# Nanobody recognition of a bacterial BON domain

A lysine stands out on one helix of this bacterial BON domain-containing protein, the only basic residue in a site otherwise made largely of acidic and nonpolar side chains. The site spans that helix and a neighboring strand.

Target sequence: MMRTDAELKADLMERIDSLPSINKADIEVFVDHGEVTLNGHVDTYQTRFQVERTARRVQGMRALQIKIKPTETIHKRGSR

Starting nanobody: QVQLVESGGGLVQAGGSLRLSCAASGATFKPNLWTWFRQAPGKEREFVAAVDWGEDSITYLPSVKGRFTISRDNAKNTVYLQMSSLKPEDTAVYYCGGGEYSGGRVRIGKFYWGQGTQVTVSS

Residues are numbered sequentially along each chain, not by an antibody convention. All structures and binding effects described here came from computation rather than experiment.

In the starting model, the nanobody's CDR1, CDR2 and framework covered the target helix, and binder Asp52 formed a salt bridge with the lysine, Lys9. CDR3 ran along the target strand, making backbone hydrogen bonds to Ile27 and Val29. Each mutant was built from, and compared with, the best design so far, called the reference.

## A50L+Y101W

The A50L+Y101W mutant was a poorer predicted binder than the starting design. Binder Ala50, in CDR2, had rested against target Ala6, while Tyr101, in CDR3, had only grazed target Lys9. With both enlarged, the nanobody could not be placed reliably. Crowding against the helix is plausible, but neither change was tested alone.

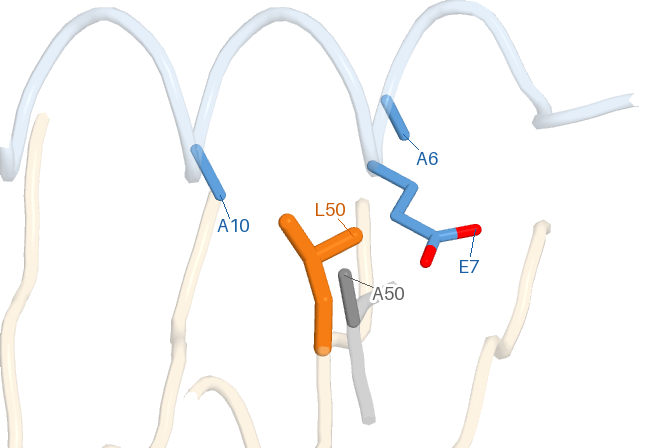
A50L beside target Ala6, Glu7 and Ala10, with the old side chain gray, the new one orange and target residues blue. In every panel, a dashed line is a polar contact in that particular model; the discussion ignores those that don't recur across predictions.

## E100Q

With E100Q, the modelled interface improved, and this mutant became the reference. Neither glutamate nor glutamine at this CDR3 position kept a steady contact with the target, so the contacts do not explain the gain. Removing a negative charge may have eased longer-range repulsion from the acidic site.

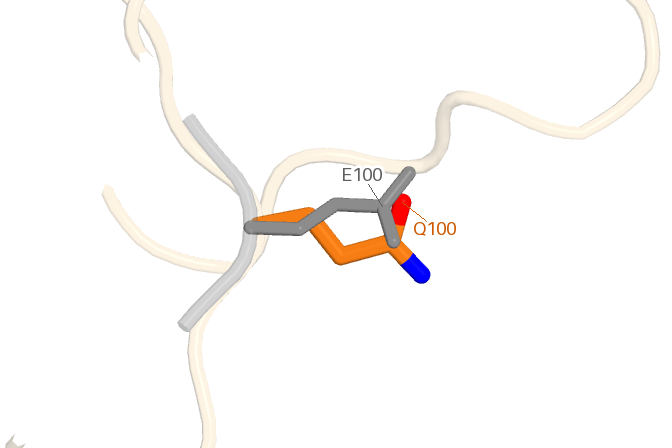
E100Q, with no target residue close enough to be drawn.

## T35S+V106F

T35S+V106F was predicted to bind worse. In CDR1, Thr35 had touched target Ala10. In CDR3, Val106 had lain against target Lys9 and Met13 while pairing its backbone with Val29. The mutant gave no dependable binding geometry. The lost threonine methyl group, the bulky new ring between helix and strand, or both could have been responsible.

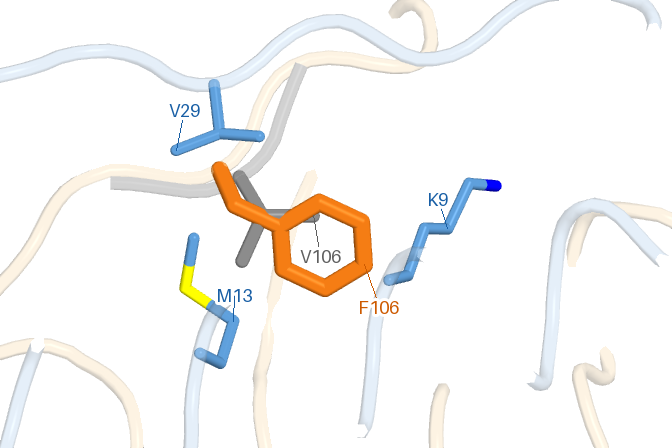
V106F with target Lys9, Met13 and Val29.

## R105S

The single change R105S made a poorer predicted binder. Arg105, in CDR3, had stretched over Glu28 and Phe30 of the target strand and formed a salt bridge with Glu28. Serine has neither that reach nor that charge, which probably explains why the model no longer settled on a clear arrangement.

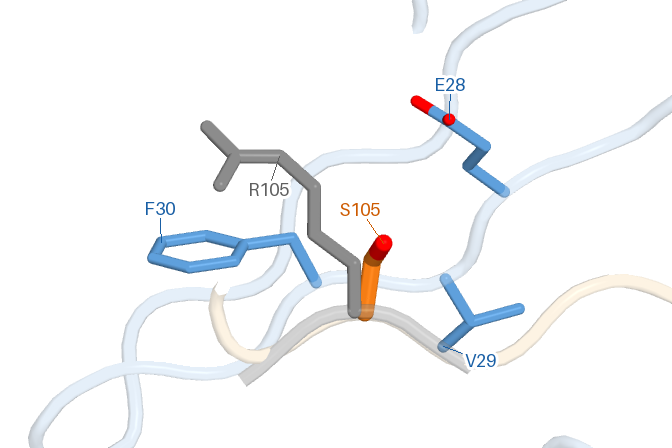
R105S with target Glu28, Val29 and Phe30.

## Y101S+I108L

The modelled interface improved greatly with Y101S+I108L, and both CDR3 changes entered the reference. Ser101 hydrogen-bonded to target Lys9, as Tyr101 had in the previous reference, but with much less bulk. Leu108 kept the contacts with target Ile16 and Ile27, including the backbone bond to the latter, and exchanged Met13 for Asp17 and Ile22.

Elsewhere, binder Ala50 gained contact with target Ala6, while Arg45 lost a salt bridge to target Glu14 and Phe47 left target Ala10. Leucine branches farther from the backbone than isoleucine and may fit this largely nonpolar patch better, although the credit cannot be divided between the changes.

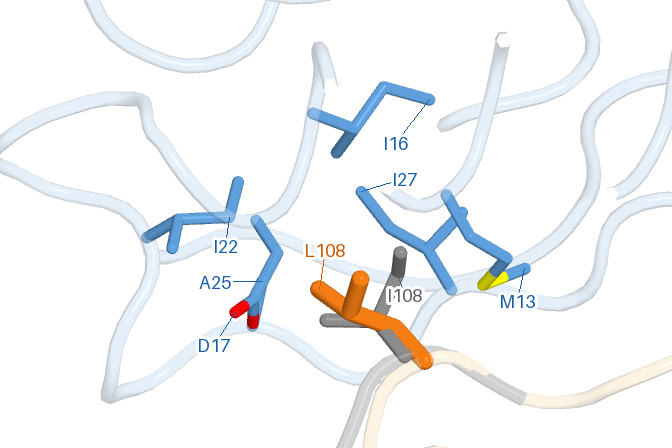
I108L among target Met13, Ile16, Asp17, Ile22, Ala25 and Ile27.

## D52K

D52K was predicted to bind far worse. It replaced the CDR2 aspartate paired with target Lys9 by another lysine, and no reliable complex emerged. The likely reason is that an attraction between opposite charges became a repulsion.

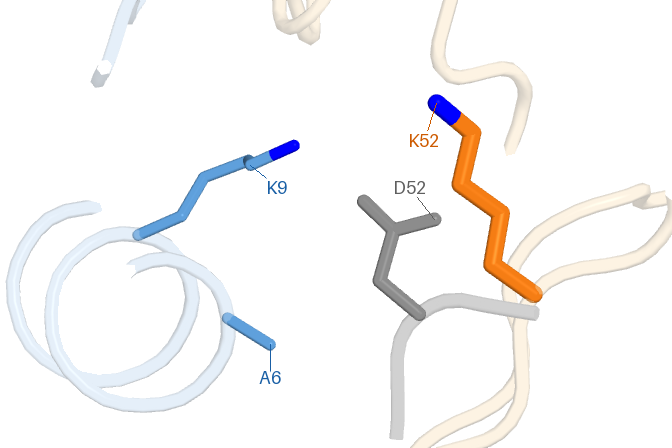
D52K beside target Ala6 and Lys9.

## T59P+G104R

For T59P+G104R, the modelled interface deteriorated sharply. In CDR2, Pro59 still touched target Glu7 but lost threonine's contact and hydrogen bond with Thr4. In CDR3, Arg104 kept glycine's backbone bond to target Val31, lay against Phe30, Val31 and Asp32, and formed a salt bridge with Asp32.

Binder Glu55 meanwhile lost its salt bridge to target Lys9, and several side-chain contacts shifted. The new ion pair evidently did not offset the cost, which could have come from either change.

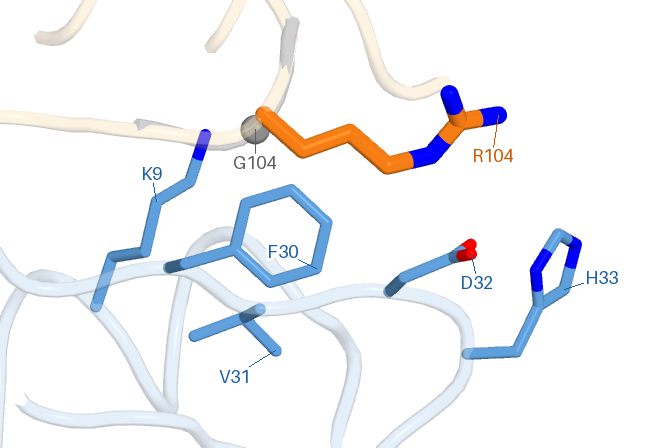
G104R with target Lys9, Phe30, Val31, Asp32 and His33.

## D52K+G103V

D52K+G103V was a much poorer predicted binder. Binder Asp52 again gave up its pairing with target Lys9, and valine replaced a CDR3 glycine that had only brushed target Phe30. The binding geometry was uncertain. Since D52K alone had a similar effect, the mutant revealed little about G103V.

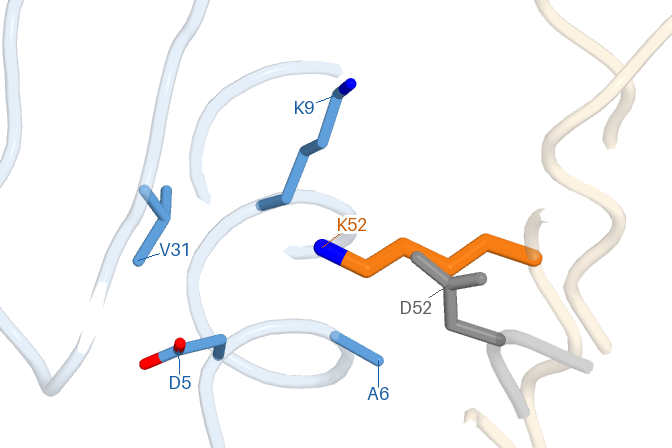
D52K with target Asp5, Ala6, Lys9 and Val31.

## L33Y+G104H

Combining L33Y with G104H gave a design predicted to bind worse. In CDR1, Tyr33 extended leucine's contacts with target Ala6 and Lys9 to Ala10, and hydrogen-bonded to the backbone of both alanines. Binder His104 added contacts with target Phe30 and Asp32 while keeping the backbone bond to Val31.

Contacts were gained elsewhere too, so they do not account for the decline. Burying a hydroxyl or replacing a flexible glycine may have carried a cost.

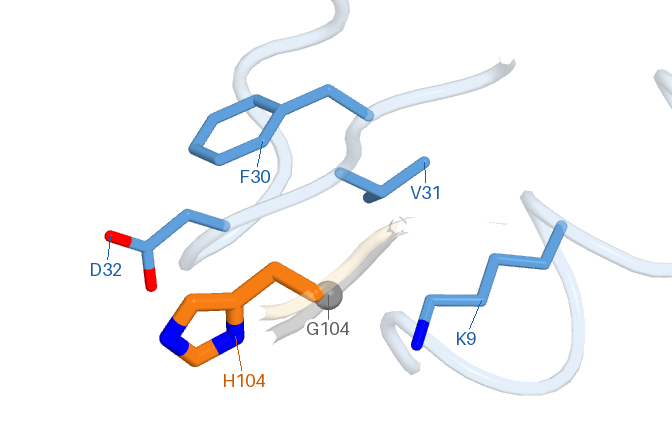
G104H with target Lys9, Phe30, Val31 and Asp32.

## L33I

The modelled interface deteriorated with L33I. Binder Leu33 had rested against target Ala6 and Lys9, whereas isoleucine barely reached Lys9. Binder Val106 also lost contact with that lysine, though Leu108 gained target Met13. Because the two side chains are isomers, the result suggests that shape and reach mattered here.

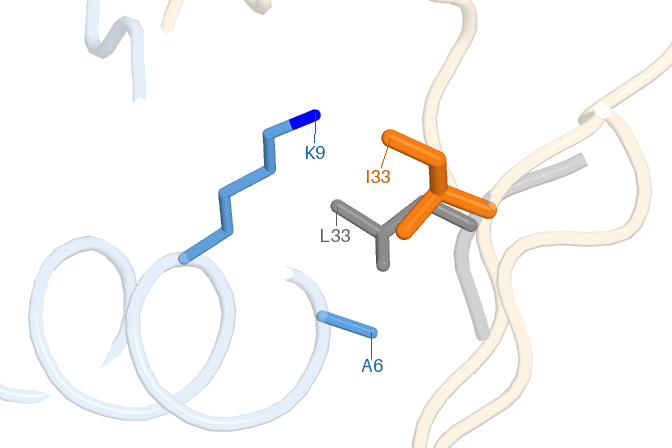
L33I beside target Ala6 and Lys9.

## G104M

G104M on its own was predicted to bind much worse. Binder Met104 retained the backbone bond to target Val31 and added contacts with Phe30 and Asp32. Despite other small gains, binder Leu33 lost contact with target Lys9, and Ala50 with target Ala6. Glycine may permit a loop conformation that side chains disturb, which would also fit the arginine and histidine mutants.

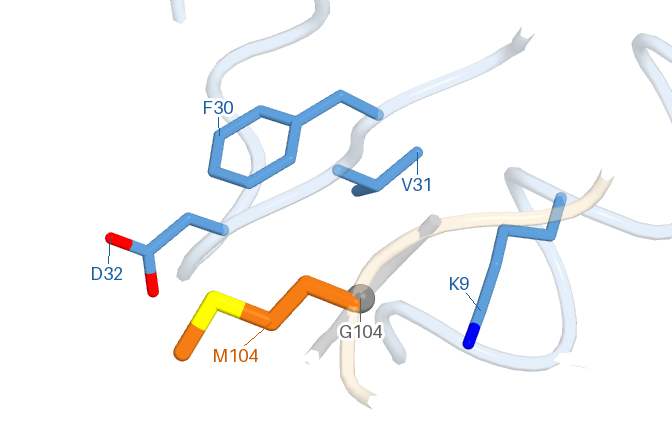
G104M with target Lys9, Phe30, Val31 and Asp32.

## L33F+W53E

L33F+W53E was a better predicted binder and became the reference. Binder Phe33 covered target Ala10 as well as Ala6 and Lys9. In CDR2, Trp53 had made no steady contact, but Glu53 formed a salt bridge with Lys9.

Binder Glu55 lost both its own bridge to Lys9 and an unfavorable approach to target Asp5. Binder Phe47 regained target Ala10, and Asp52 replaced Ala50 against target Ala6. A flat ring over small alanines and a better-placed carboxylate are both plausible benefits, but neither was isolated.

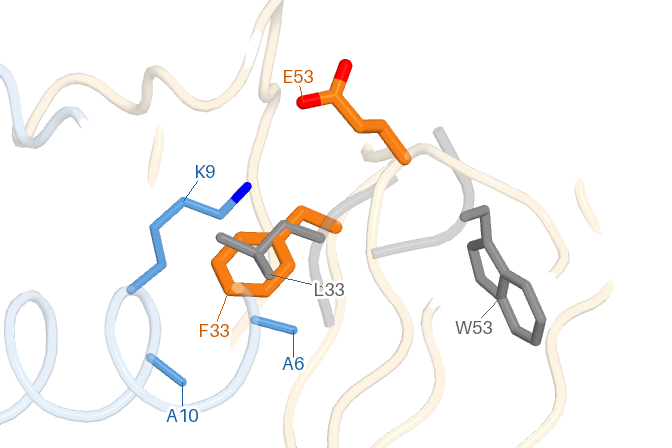
L33F+W53E with target Ala6, Lys9 and Ala10.

## D56G+S101D

D56G+S101D left predicted binding about the same, and the reference was retained. Position 56, in CDR2, made no steady contact before or after. Binder Asp101 turned serine's hydrogen bond with target Lys9 into a salt bridge. Binder Glu53 lost its bridge, however, while Glu55 returned to Lys9 and to the vicinity of target Asp5. The carboxylates appeared to compete for one lysine.

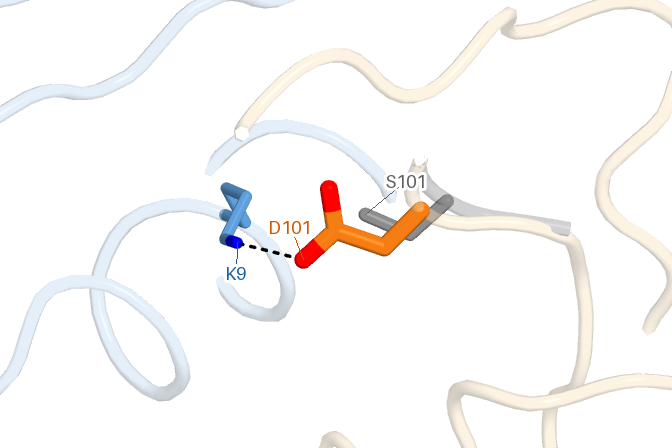
S101D beside target Lys9.

## R105T+L108A

With R105T+L108A, the nanobody was predicted to bind worse. Binder Thr105 still touched target Glu28 but lost the salt bridge and the contact with Phe30. Binder Ala108 kept the backbone bond to target Ile27, touching Met13, Lys24 and Ile27 instead of Ile16 and Asp17. Binder Glu53 also parted from target Lys9. Either truncation could have contributed, though the result agreed with that of R105S.

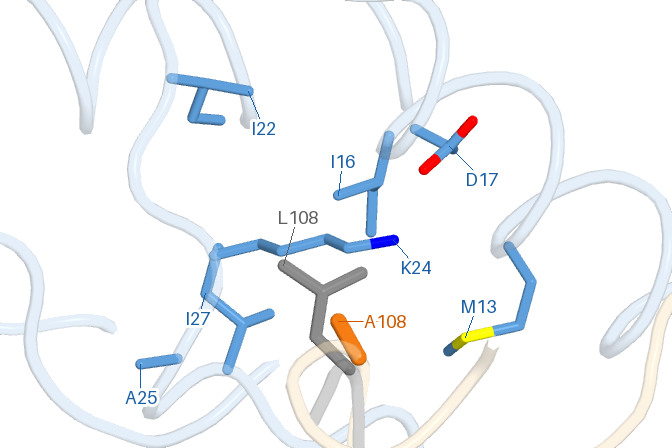
L108A among target Met13, Ile16, Asp17, Ile22, Lys24, Ala25 and Ile27.

## D52Y+V106I

The D52Y+V106I mutant was a poorer predicted binder. Binder Ile106 reproduced valine's contacts with target Lys9, Met13 and Val29. Tyr52, by contrast, lost contact with target Ala6 and only grazed Lys9, and the salt bridges from both Asp52 and Glu53 disappeared. This points to position 52 as the likelier cause, without clearing V106I.

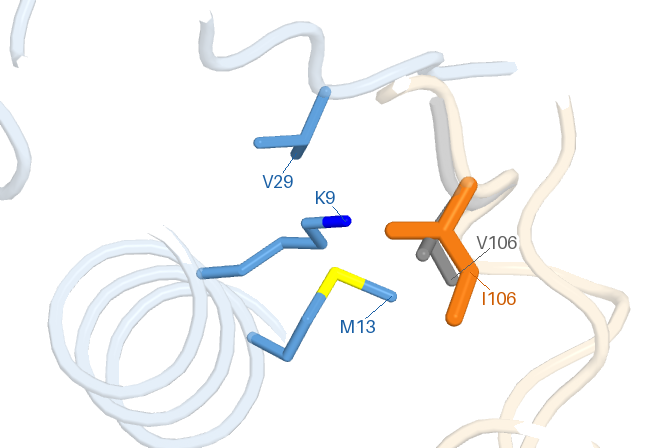
V106I with target Lys9, Met13 and Val29.

## F33W+S57V

The modelled interface deteriorated markedly with F33W+S57V. Binder Trp33 kept target Lys9 and Ala10 but reached Met13 in place of Ala6, and Glu53 lost its bridge to Lys9. In CDR2, Val57 brushed target Thr4, where serine had made no steady contact. The larger ring may have shifted the fit along the helix, although the valine could have shared the blame.

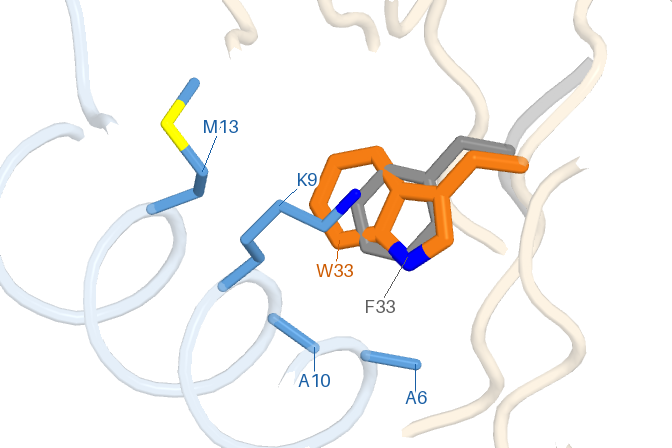
F33W with target Ala6, Lys9, Ala10 and Met13.

## D52T+S101L

D52T+S101L was a far poorer predicted binder. Binder Thr52 lost the salt bridge to target Lys9 and hardly touched Ala6, while Leu101 could not supply serine's hydrogen bond. Binder Glu53 also let go of the lysine, and the Gly104 backbone switched from target Val31 to Lys9. Stripping the lysine of its polar side-chain partners probably disturbed the strand pairing as well.

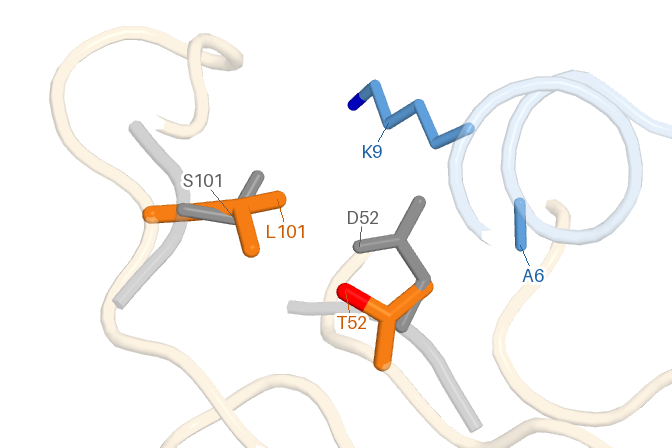
D52T+S101L beside target Ala6 and Lys9.

## F33K+T59K

F33K+T59K was predicted to bind far worse, and the nanobody had no well-defined position on the target. Binder Phe33 had covered target Ala6, Lys9 and Ala10, and Thr59 had touched target Glu7 and hydrogen-bonded to Thr4. Repulsion between binder Lys33 and target Lys9 is a plausible cause, as is the loss of the threonine's bond.

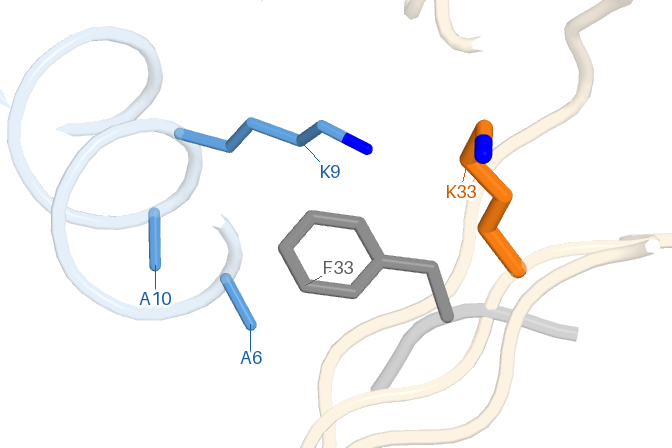
F33K with target Ala6, Lys9 and Ala10.

## G104N+L108R

G104N+L108R made the modelled interface deteriorate. Both residues kept their backbone bonds to the strand, and binder Asn104 added contact with target Phe30. Binder Arg108 left target Ile16 for Met13, Ile22 and Ile27, formed a salt bridge with Asp17, and hydrogen-bonded to the backbone of Ile22 and Ala25.

Binder Glu53 lost target Lys9, and Asp52 lost target Ala6. Replacing Gly104 may again have been costly, so the arginine cannot be judged separately.

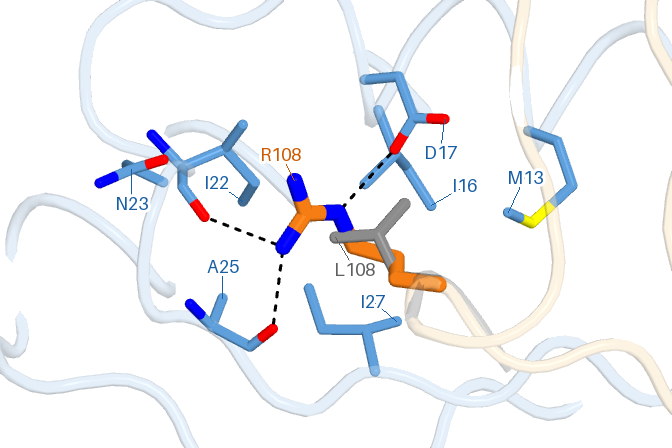
L108R among target Met13, Ile16, Asp17, Ile22, Asn23, Ala25 and Ile27.

## The resulting design

The best design was the reference established by L33F+W53E, carrying L33F+W53E+E100Q+Y101S+I108L in all. It was predicted to bind far better than the starting nanobody, and its interface was modelled with confidence.

Final nanobody: QVQLVESGGGLVQAGGSLRLSCAASGATFKPNFWTWFRQAPGKEREFVAAVDEGEDSITYLPSVKGRFTISRDNAKNTVYLQMSSLKPEDTAVYYCGGGQSSGGRVRLGKFYWGQGTQVTVSS

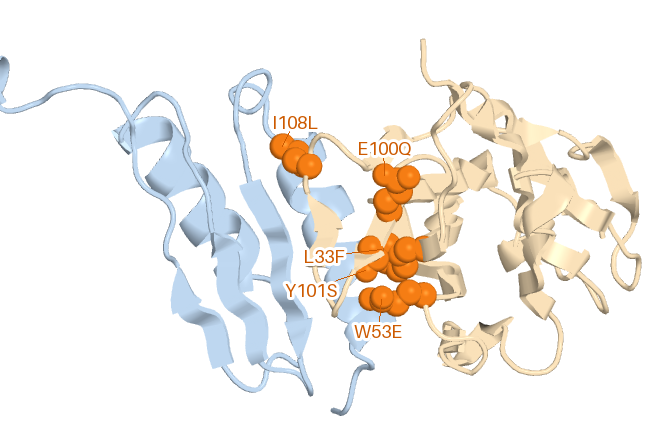
The final complex, with the target pale blue, the binder pale orange and side chains that differ from the start as orange spheres.

## What this target asks of a binder

The predictions favor acidic and small polar partners around target Lys9, supplied by binder Asp52, Glu53 and Ser101. Every mutant that replaced Asp52 fared worse, whereas one adding a carboxylate at 101 brought no gain. Nearby, at 100, neutral glutamine was preferred to glutamate.

Along the helix, the models favor a nonpolar side chain with enough reach at binder position 33, where phenylalanine covered target Ala6, Lys9 and Ala10. Binder Thr59 provided a hydrogen bond to target Thr4. The framework residues Phe37, Arg45, Phe47 and Trp113 also met the helix, but were never varied.

Along the strand, the favored CDR3 pairs the backbone of Gly104, Val106 and Leu108 with target Val31, Val29 and Ile27. It keeps a long, basic side chain at 105 for target Glu28 and Phe30, with compact aliphatic ones at 106 and 108 for the target's Met13 and Ile16.

The predictions argue against positive charge beside target Lys9, side chains at binder position 104, shortening Arg105, and isoleucine or, less certainly, tryptophan at 33. Added contacts, even salt bridges, often accompanied poorer predicted binding, so the fit of the whole interface was the better guide.